User: The target is a MarR-family DNA-binding transcriptional regulator from Alphaproteobacteria.

Target sequence: MSILSPQNSIPDALPGPPFFGALLRVVWQHVRDRMLQAIHEAGFADFQEAHFAVFSFPLPDGMRPSELARQKRMSRQAVNYLLSQLEDLGYVERRAADGSDRRLVYLTPRGHEVVAAIFGCLRQLHEQWSKEVGKERFDDFVDVLKQLSTKAQEPTNR

Starting minibinder: DEARLARAARRFIRRFLEALKARGIKGSRDELFDFLANPFSPYARSERRRELYRDAIRSVLSE

In silico complex, binder last:
């Protein structure tokens, strides 16, 4: 968790609730900053924040760039640009899928090391915040986030 | 092609665990489930895919 500047305490919150959306944005940016720092400290200084937009690790059978563009709400050109950068840096590779003329994106061993740094960072951050705010309070917060995230992923139009 | 996907998932898990070990990190089974087979990933959107990852984690950890 970052230490706030002593010359300016935390800026005054807006009078009264309900600006939790801004709070979510601030907290999320801090998590991303911590992940990028951990990646750099692990020896991957050439990994850039912009690469988070397309860097993905959950698909052992490969990721289609067009599917990634749809899910991230980005143009295919922007996605392919960032994926090519990641490929040039050795974090991902593109290979033909079996029985397809389509090339899929996979993590390289170097890419797996980046994911491992993220895992370690997120575990440390979880432990740190759990201790600072109290384990039961933080567990409740995470449970609320899970409930809200589940609702947000439900289809609203069929 | 369930068998092919299962082998790919196990290979992925082994590489990830090797990367964790190289960093001195030991993740529990439940932590790996939460990180790799979480229901909020846009890439593992079906329960079938998530169970595939969980099966792979169980299999590799029992090796």
């Amino acid at each position: 968790m970052s230490i706030l500047s002593p010359q300016n305490s935390i800026p005054d919150a807006l009078p009264g609730p309900p600006f939790f959306g801004a709070l979510l944005r601030v907290v999320w940016q801090h998590v991303r900053d911590r992940m990028l720092q951990a990646i750099h400290e692990a020896g991957f200084a050439d990994f850039q924040e912009a690469h988070f937009a397309v860097f993905s690790f959950p698909l052992p059978d490969g990721m289609r760039p067009s599917e990634l563009a749809r899910q991230k709400r980005m143009s295919r050109q922007a996605v392919n640009y960032l994926l090519s950068q990641l490929e040039d840096l050795g974090y991902v590779e593109r290979r033909a899928a079996d029985g397809s003329d389509r090339r899929l994106v996979y993590l390289t061993p170097r890419g797996h090391e980046v994911v491992a740094a993220i895992f370690g960072c997120l575990r440390q951050l979880h432990e740190q915040w759990s201790k600072e705010v109290g384990k039961e309070r933080f567990d409740d917060f995470v449970d609320v986030l899970k409930q809200l995230s589940t609702k947000a992923q439900e289809p609203t139009n069929r | 092609d369930e068998a092919r996907l299962a082998r790919a998932a196990r290979r992925f898990i082994r590489r990830f665990l090797e990367a964790l070990k190289a960093r001195g990190i030991k993740g529990s089974r439940d932590e790996l489930f939460d990180f790799l087979a979480n229901p909020f990933s846009p890439y593992a959107r079906s329960e079938r895919r998530r169970e595939l990852y969980r099966d792979a984690i169980r299999s590799v950890l029992s090796e």

All structures and outcomes here are computed predictions, not measurements.

What does A9I+R15Q+Y53R do to the binder in the first round?

Advisor: It ranks far lower than the starting design, which remains the incumbent. Originally, the binder's R15 rests against target H112, A9 grazes target P60, and Y53 touches P60 while hydrogen bonding to the backbone of target P58. The variant cannot be placed reliably, so its contacts are unknown and no single swap can be blamed.

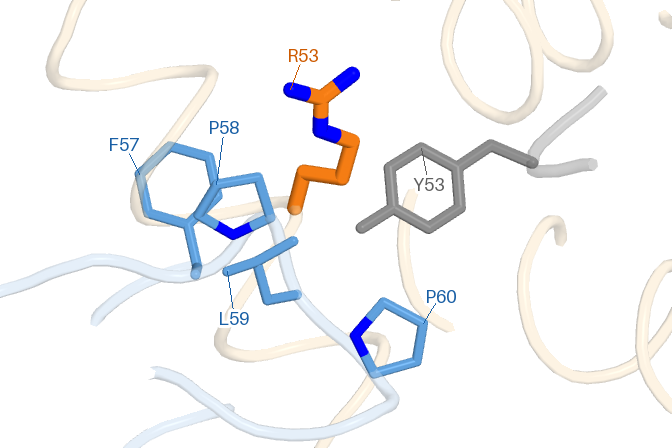
Y53R laid onto the starting pose near target P58 and P60, with the old side chain gray, the new one orange and target residues blue. In every panel, a dashed line is a polar contact in that particular model; only those that persist from model to model count as bonds in the text.

User: What about F12W+F35W+Y43M?

Advisor: Predicted binding is weaker. The binder's W12 extends the reach of F12 to target P58, L59 and V115, with a hydrogen bond to the L59 backbone. However, W35 trades target V115 and I118 for L122 and R123, and M43 gives up target L59, L68 and Q71 while gaining P60. The losses may outweigh the gains, though the swaps cannot be separated.

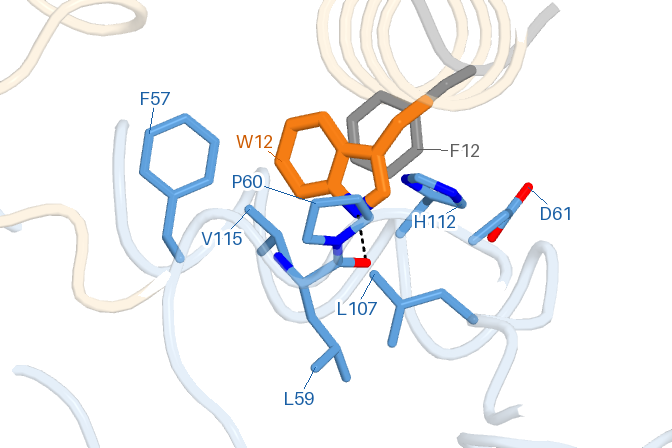
F12W beside target L59, P60, L107, H112 and V115.

User: And E31F alone?

Advisor: This is a poorer predicted binder. The binder's E31 leans on target F119 and forms a salt bridge with target R123. Phenylalanine touches both and adds L122, but has no charge to pair with the arginine. The extra hydrophobic contact apparently does not repay the lost bridge.

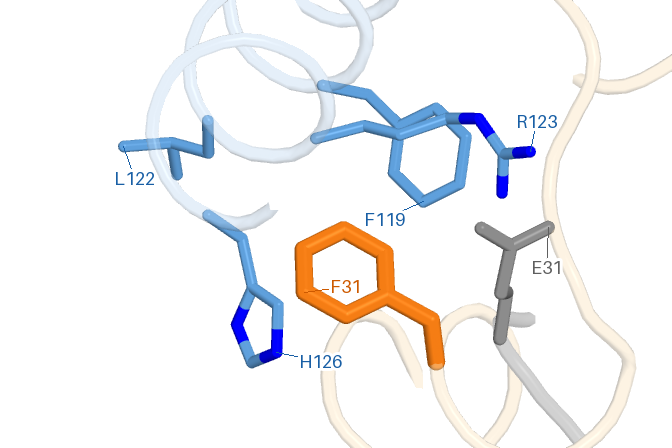
E31F near target F119, L122 and R123.

User: How does Y43L fare?

Advisor: It ranks about level with the incumbent and is not carried forward. The binder's Y43, in its second helix, lies against target L59, M63, L68 and Q71, whereas leucine settles against F57, P58 and L59. One set of largely nonpolar contacts seems to substitute for another.

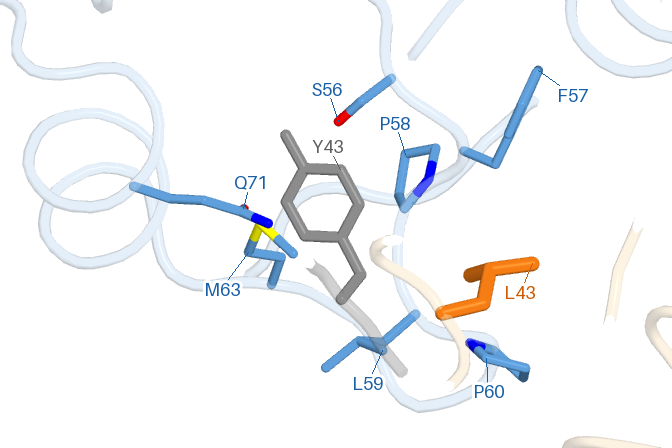
Y43L among target F57, P58, L59, M63 and Q71.

User: What comes of R15F+R23G+P42H?

Advisor: Predicted affinity falls sharply. In the incumbent, R15 meets target H112, R23 meets target A116, and P42 only brushes target Q71. Glycine removes a side chain and could loosen the binder's first helix, but with no trustworthy model of the complex, the cause stays open.

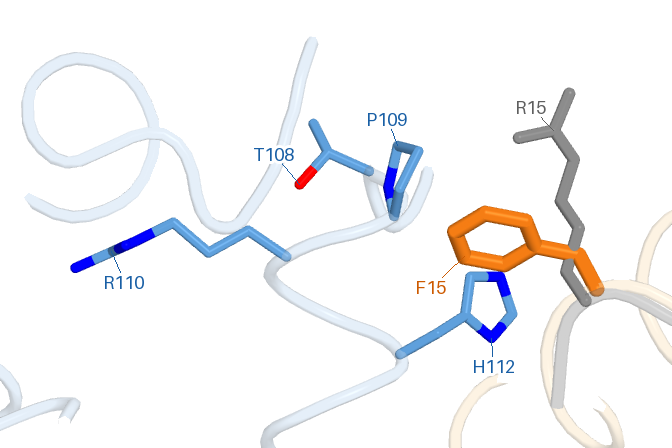
R15F laid onto the incumbent's pose near target P109, R110 and H112.

User: What does E31T do?

Advisor: It is inferior by the score. Threonine keeps the contact with target F119 but loses the salt bridge to target R123. Both a large aromatic and a small polar residue now fall short here, which suggests that the glutamate's charge is what matters.

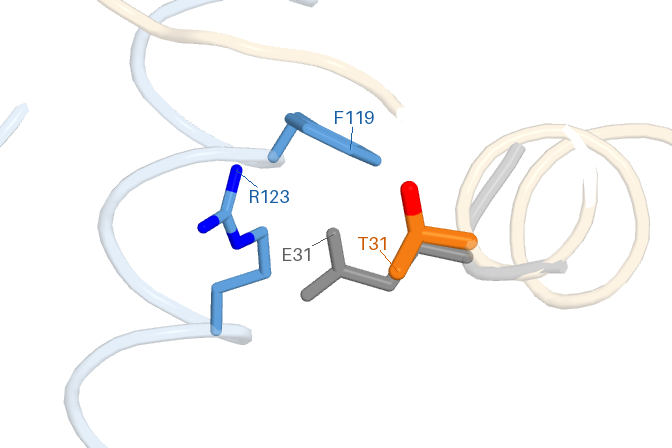
E31T with target F119 and R123.

User: How about F35E+L36I+P39A?

Advisor: The variant ranks lower. The binder's F35 sits on a hydrophobic patch formed by target V115, I118 and F119. Glutamate retains only F119 from that patch, though it pairs with target R123. A39 meets target F57 and P58 as the binder repositions, and position 36 makes no consistent contact before or after. Uncovering the patch is a plausible cost, but it is not tested alone.

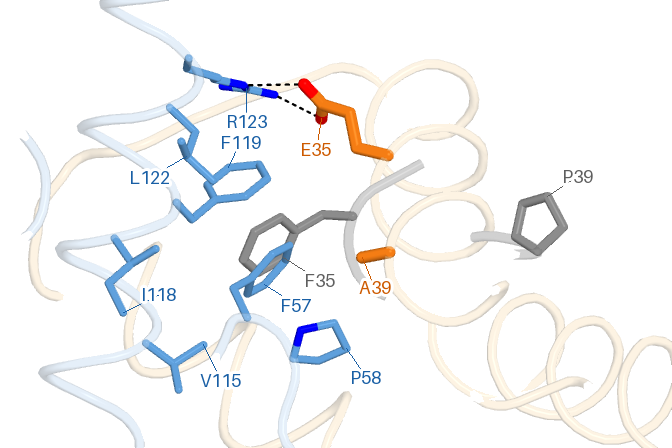
F35E and P39A near target F57, P58, V115, I118, F119 and R123.

User: And P39G by itself?

Advisor: Predicted binding is stronger, and this becomes the incumbent. The binder's P39 only skims target Q153, and glycine only skims target F57 and P58, so direct contact explains little. Instead, the binder settles differently. Its F12 gains target D61, and its R23 reaches target E113 and hydrogen bonds to the backbone of target A42. Its F40 moves over to target P58 and P60, while its R4 loses a salt bridge with target D98. Removing the rigid proline from the second helix may be what permits this fit.

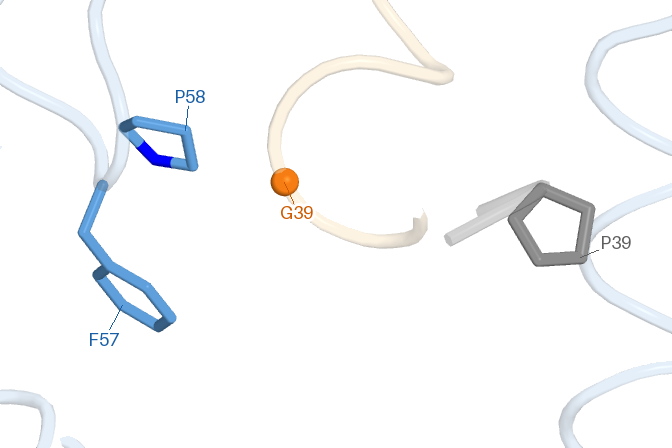
P39G beside target F57 and P58, with the two binders superposed.

User: What happens with F16Y+F40W+Y43M?

Advisor: It is a much poorer predicted binder. In the incumbent, Y43 now hydrogen bonds to target S56 and K72, and methionine loses both bonds. Y16 keeps target V115 and A116 but loses F119, perhaps because its hydroxyl suits that nonpolar surface badly. W40 adds a hydrogen bond to the backbone of target P58, which does not rescue the combination.

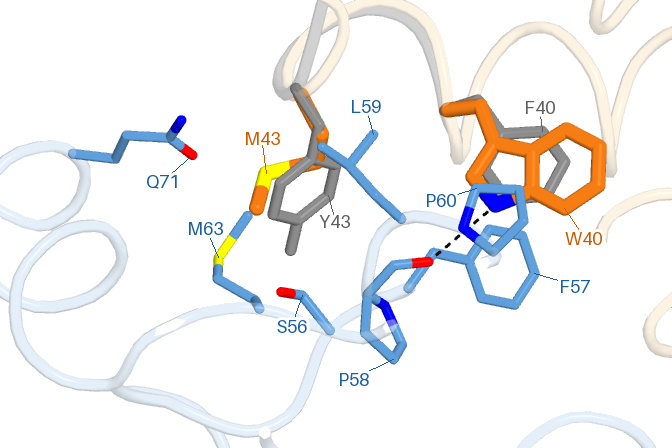
Y43M and F40W near target S56, F57, P58, P60, M63 and Q71.

User: What about A8N+R23Y+F35V?

Advisor: This ranks far below the incumbent. The binder's N8 touches target D61, just as alanine does. Y23 loses the arginine's salt bridge with target E113 and its hydrogen bond to the backbone of target A42. The smaller V35 keeps target F57 and F119 but no longer reaches V115, I118 or L122. Either set of losses could be responsible.

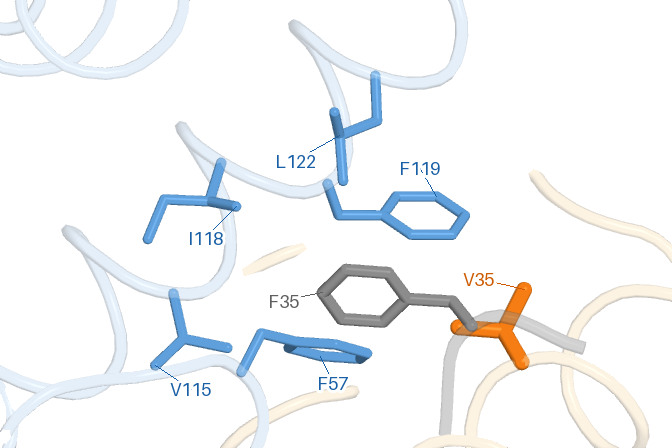
F35V facing target F57, V115, I118, F119 and L122.

User: How does R15W+E31P+R45Y turn out?

Advisor: Predicted affinity drops steeply. The binder's R15 and R45 lie near like charges, target R95 and R70 respectively, and the swaps remove those pairings. W15 still touches target H112, and Y45 hydrogen bonds to target Q71. But P31 loses the bridge to target R123, hardly reaches F119, and may distort the binder's second helix. That fits the earlier results at position 31, although the other swaps may contribute.

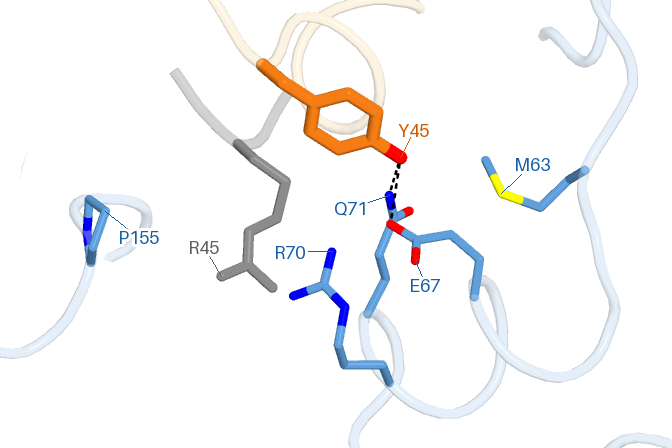
R45Y near target E67, R70 and Q71.

User: And K26P?

Advisor: Predicted binding is essentially unchanged, so the incumbent stays. This binder loop residue hydrogen bonds to target R123 through its backbone. Proline preserves the bond and adds some contact with the same arginine, suggesting that the lysine side chain contributes little.

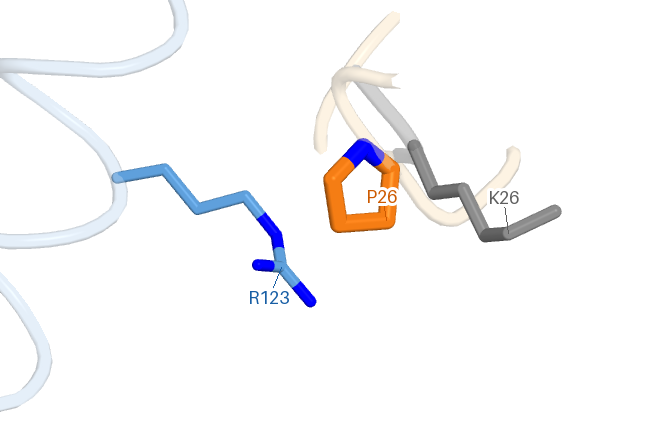
K26P next to target R123.

User: What does I25R+P42L+Y43W give?

Advisor: It is far inferior by the score. The binder's I25 covers target A116 and F119, while arginine leaves F119 for A117. W43 bonds to the backbone of target P58 but loses the tyrosine's bonds to S56 and K72. L42 gains a backbone hydrogen bond to target Q71. The new bonds seem not to offset the lost hydrophobic and polar contacts.

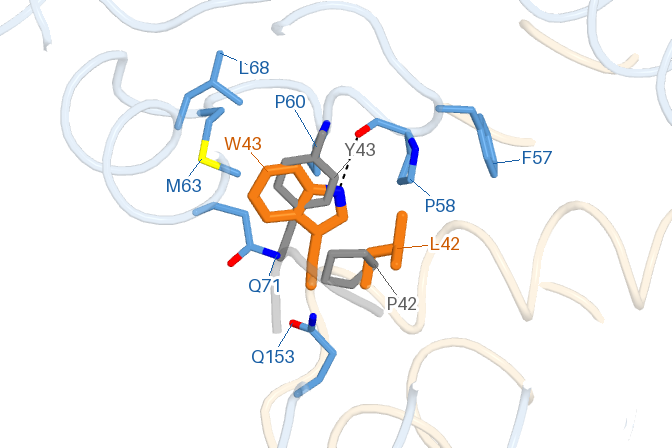
Y43W and P42L near target P58, P60, M63, L68 and Q71.

User: What about F12L+F16Y+I25R?

Advisor: Predicted binding is much weaker. In the incumbent, F12 nestles among target P58, L59, D61, L107 and H112, while F16 and I25 share target A116 and F119. The swaps shrink the first residue and make the others more polar, which could undermine the hydrophobic face. The variant's position is too uncertain to confirm that.

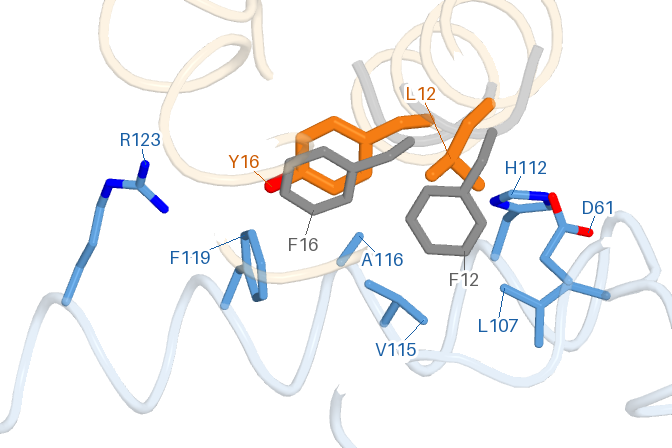
F12L and F16Y with target L107, H112, V115, A116 and F119.

User: How does A8N+A22K+R45K do?

Advisor: Predicted affinity rises, and the variant takes over as the incumbent. The binder's A22 has no lasting contact, whereas K22 forms a salt bridge with target E113. K45 pairs with target E67, replacing an arginine that sits close to the positive target R70. N8 keeps the contact with target D61. Better charge matching is the likely reason, though no swap earns the credit individually.

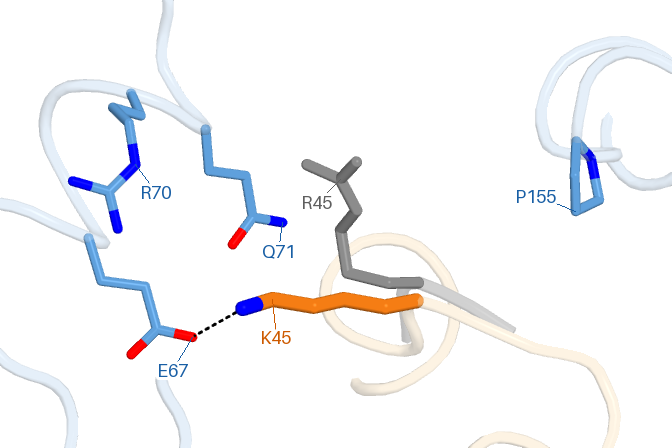
R45K near target E67, R70 and Q71.

User: And L20Y+F40I+Y43I?

Advisor: The design ranks much lower. The binder's Y20 touches target A116 and F119, as leucine does. I40 loses target P58 and scarcely meets P60, and I43 moves to target F57 and L59 without the hydrogen bonds to S56 and K72. The binder also shifts, and its R11 loses a salt bridge with target D61. Both isoleucines may be poor substitutes for the rings, which are longer and flatter.

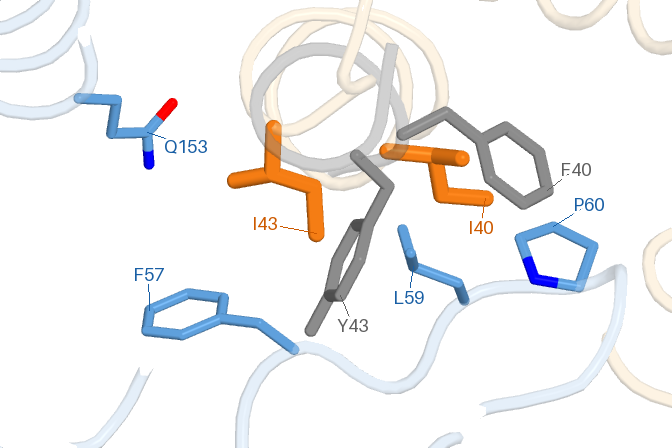
Y43I and F40I near target F57, L59 and P60, with the two binders superposed.

User: What does Y43G do?

Advisor: It makes a poorer predicted binder. Without its side chain, binder position 43 loses the hydrogen bonds to target S56 and K72 and the contacts with P60 and M63, only grazing P58 and Q71. The binder's F12 also loses target P58 and L107. Since leucine is tolerated in the starting design, filling this space may matter as much as hydrogen bonding.

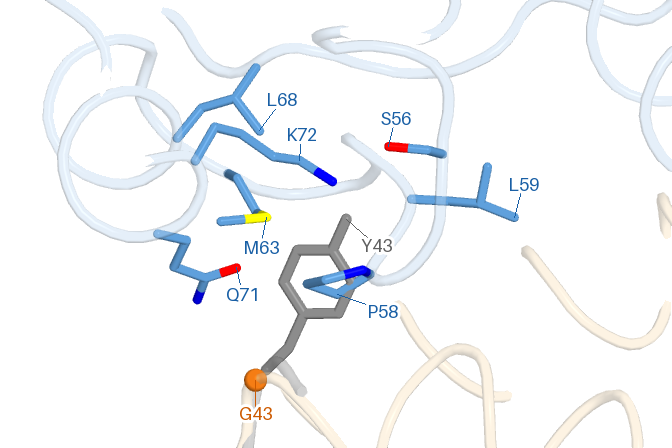
Y43G among target S56, P58, M63, Q71 and K72.

User: Which design is best overall?

Advisor: The incumbent carrying A8N+A22K+P39G+R45K. It ranks far higher than the start, and its interface is predicted with confidence.

Final sequence: DEARLARNARRFIRRFLEALKKRGIKGSRDELFDFLANGFSPYAKSERRRELYRDAIRSVLSE

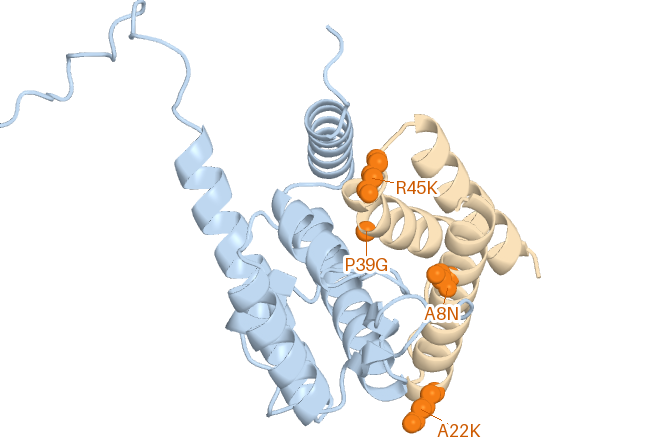
The whole final complex, with the target pale blue, the binder pale orange and the side chains that differ from the start as orange spheres.

User: So what does this target want from a binder?

Advisor: The predictions favor a hydrophobic center bordered by matched charges. The binder's F16, L20, I25 and F35 cover the target surface around V115, A116, I118 and F119. Its F12 fits between the target's P58 to D61 loop and H112, and its F40 rests on target P58 and P60. Shrinking these residues or making them more polar accompanies weaker predicted binding, though always alongside other swaps.

Around that center, the clearest preference is for glutamate at binder position 31, facing target R123. Positive side chains at binder positions 22 and 23 suit target E113, and lysine at 45 suits target E67, although the evidence for these comes from combined swaps. Position 43 benefits from a substantial side chain, with tyrosine supplying both contact and hydrogen bonds. Glycine is favored over proline at 39, and position 26 accepts proline with its backbone bond intact.

The predictions argue against giving up the bridge to target R123, emptying binder position 43, or assuming that a larger ring with more contacts makes a better design.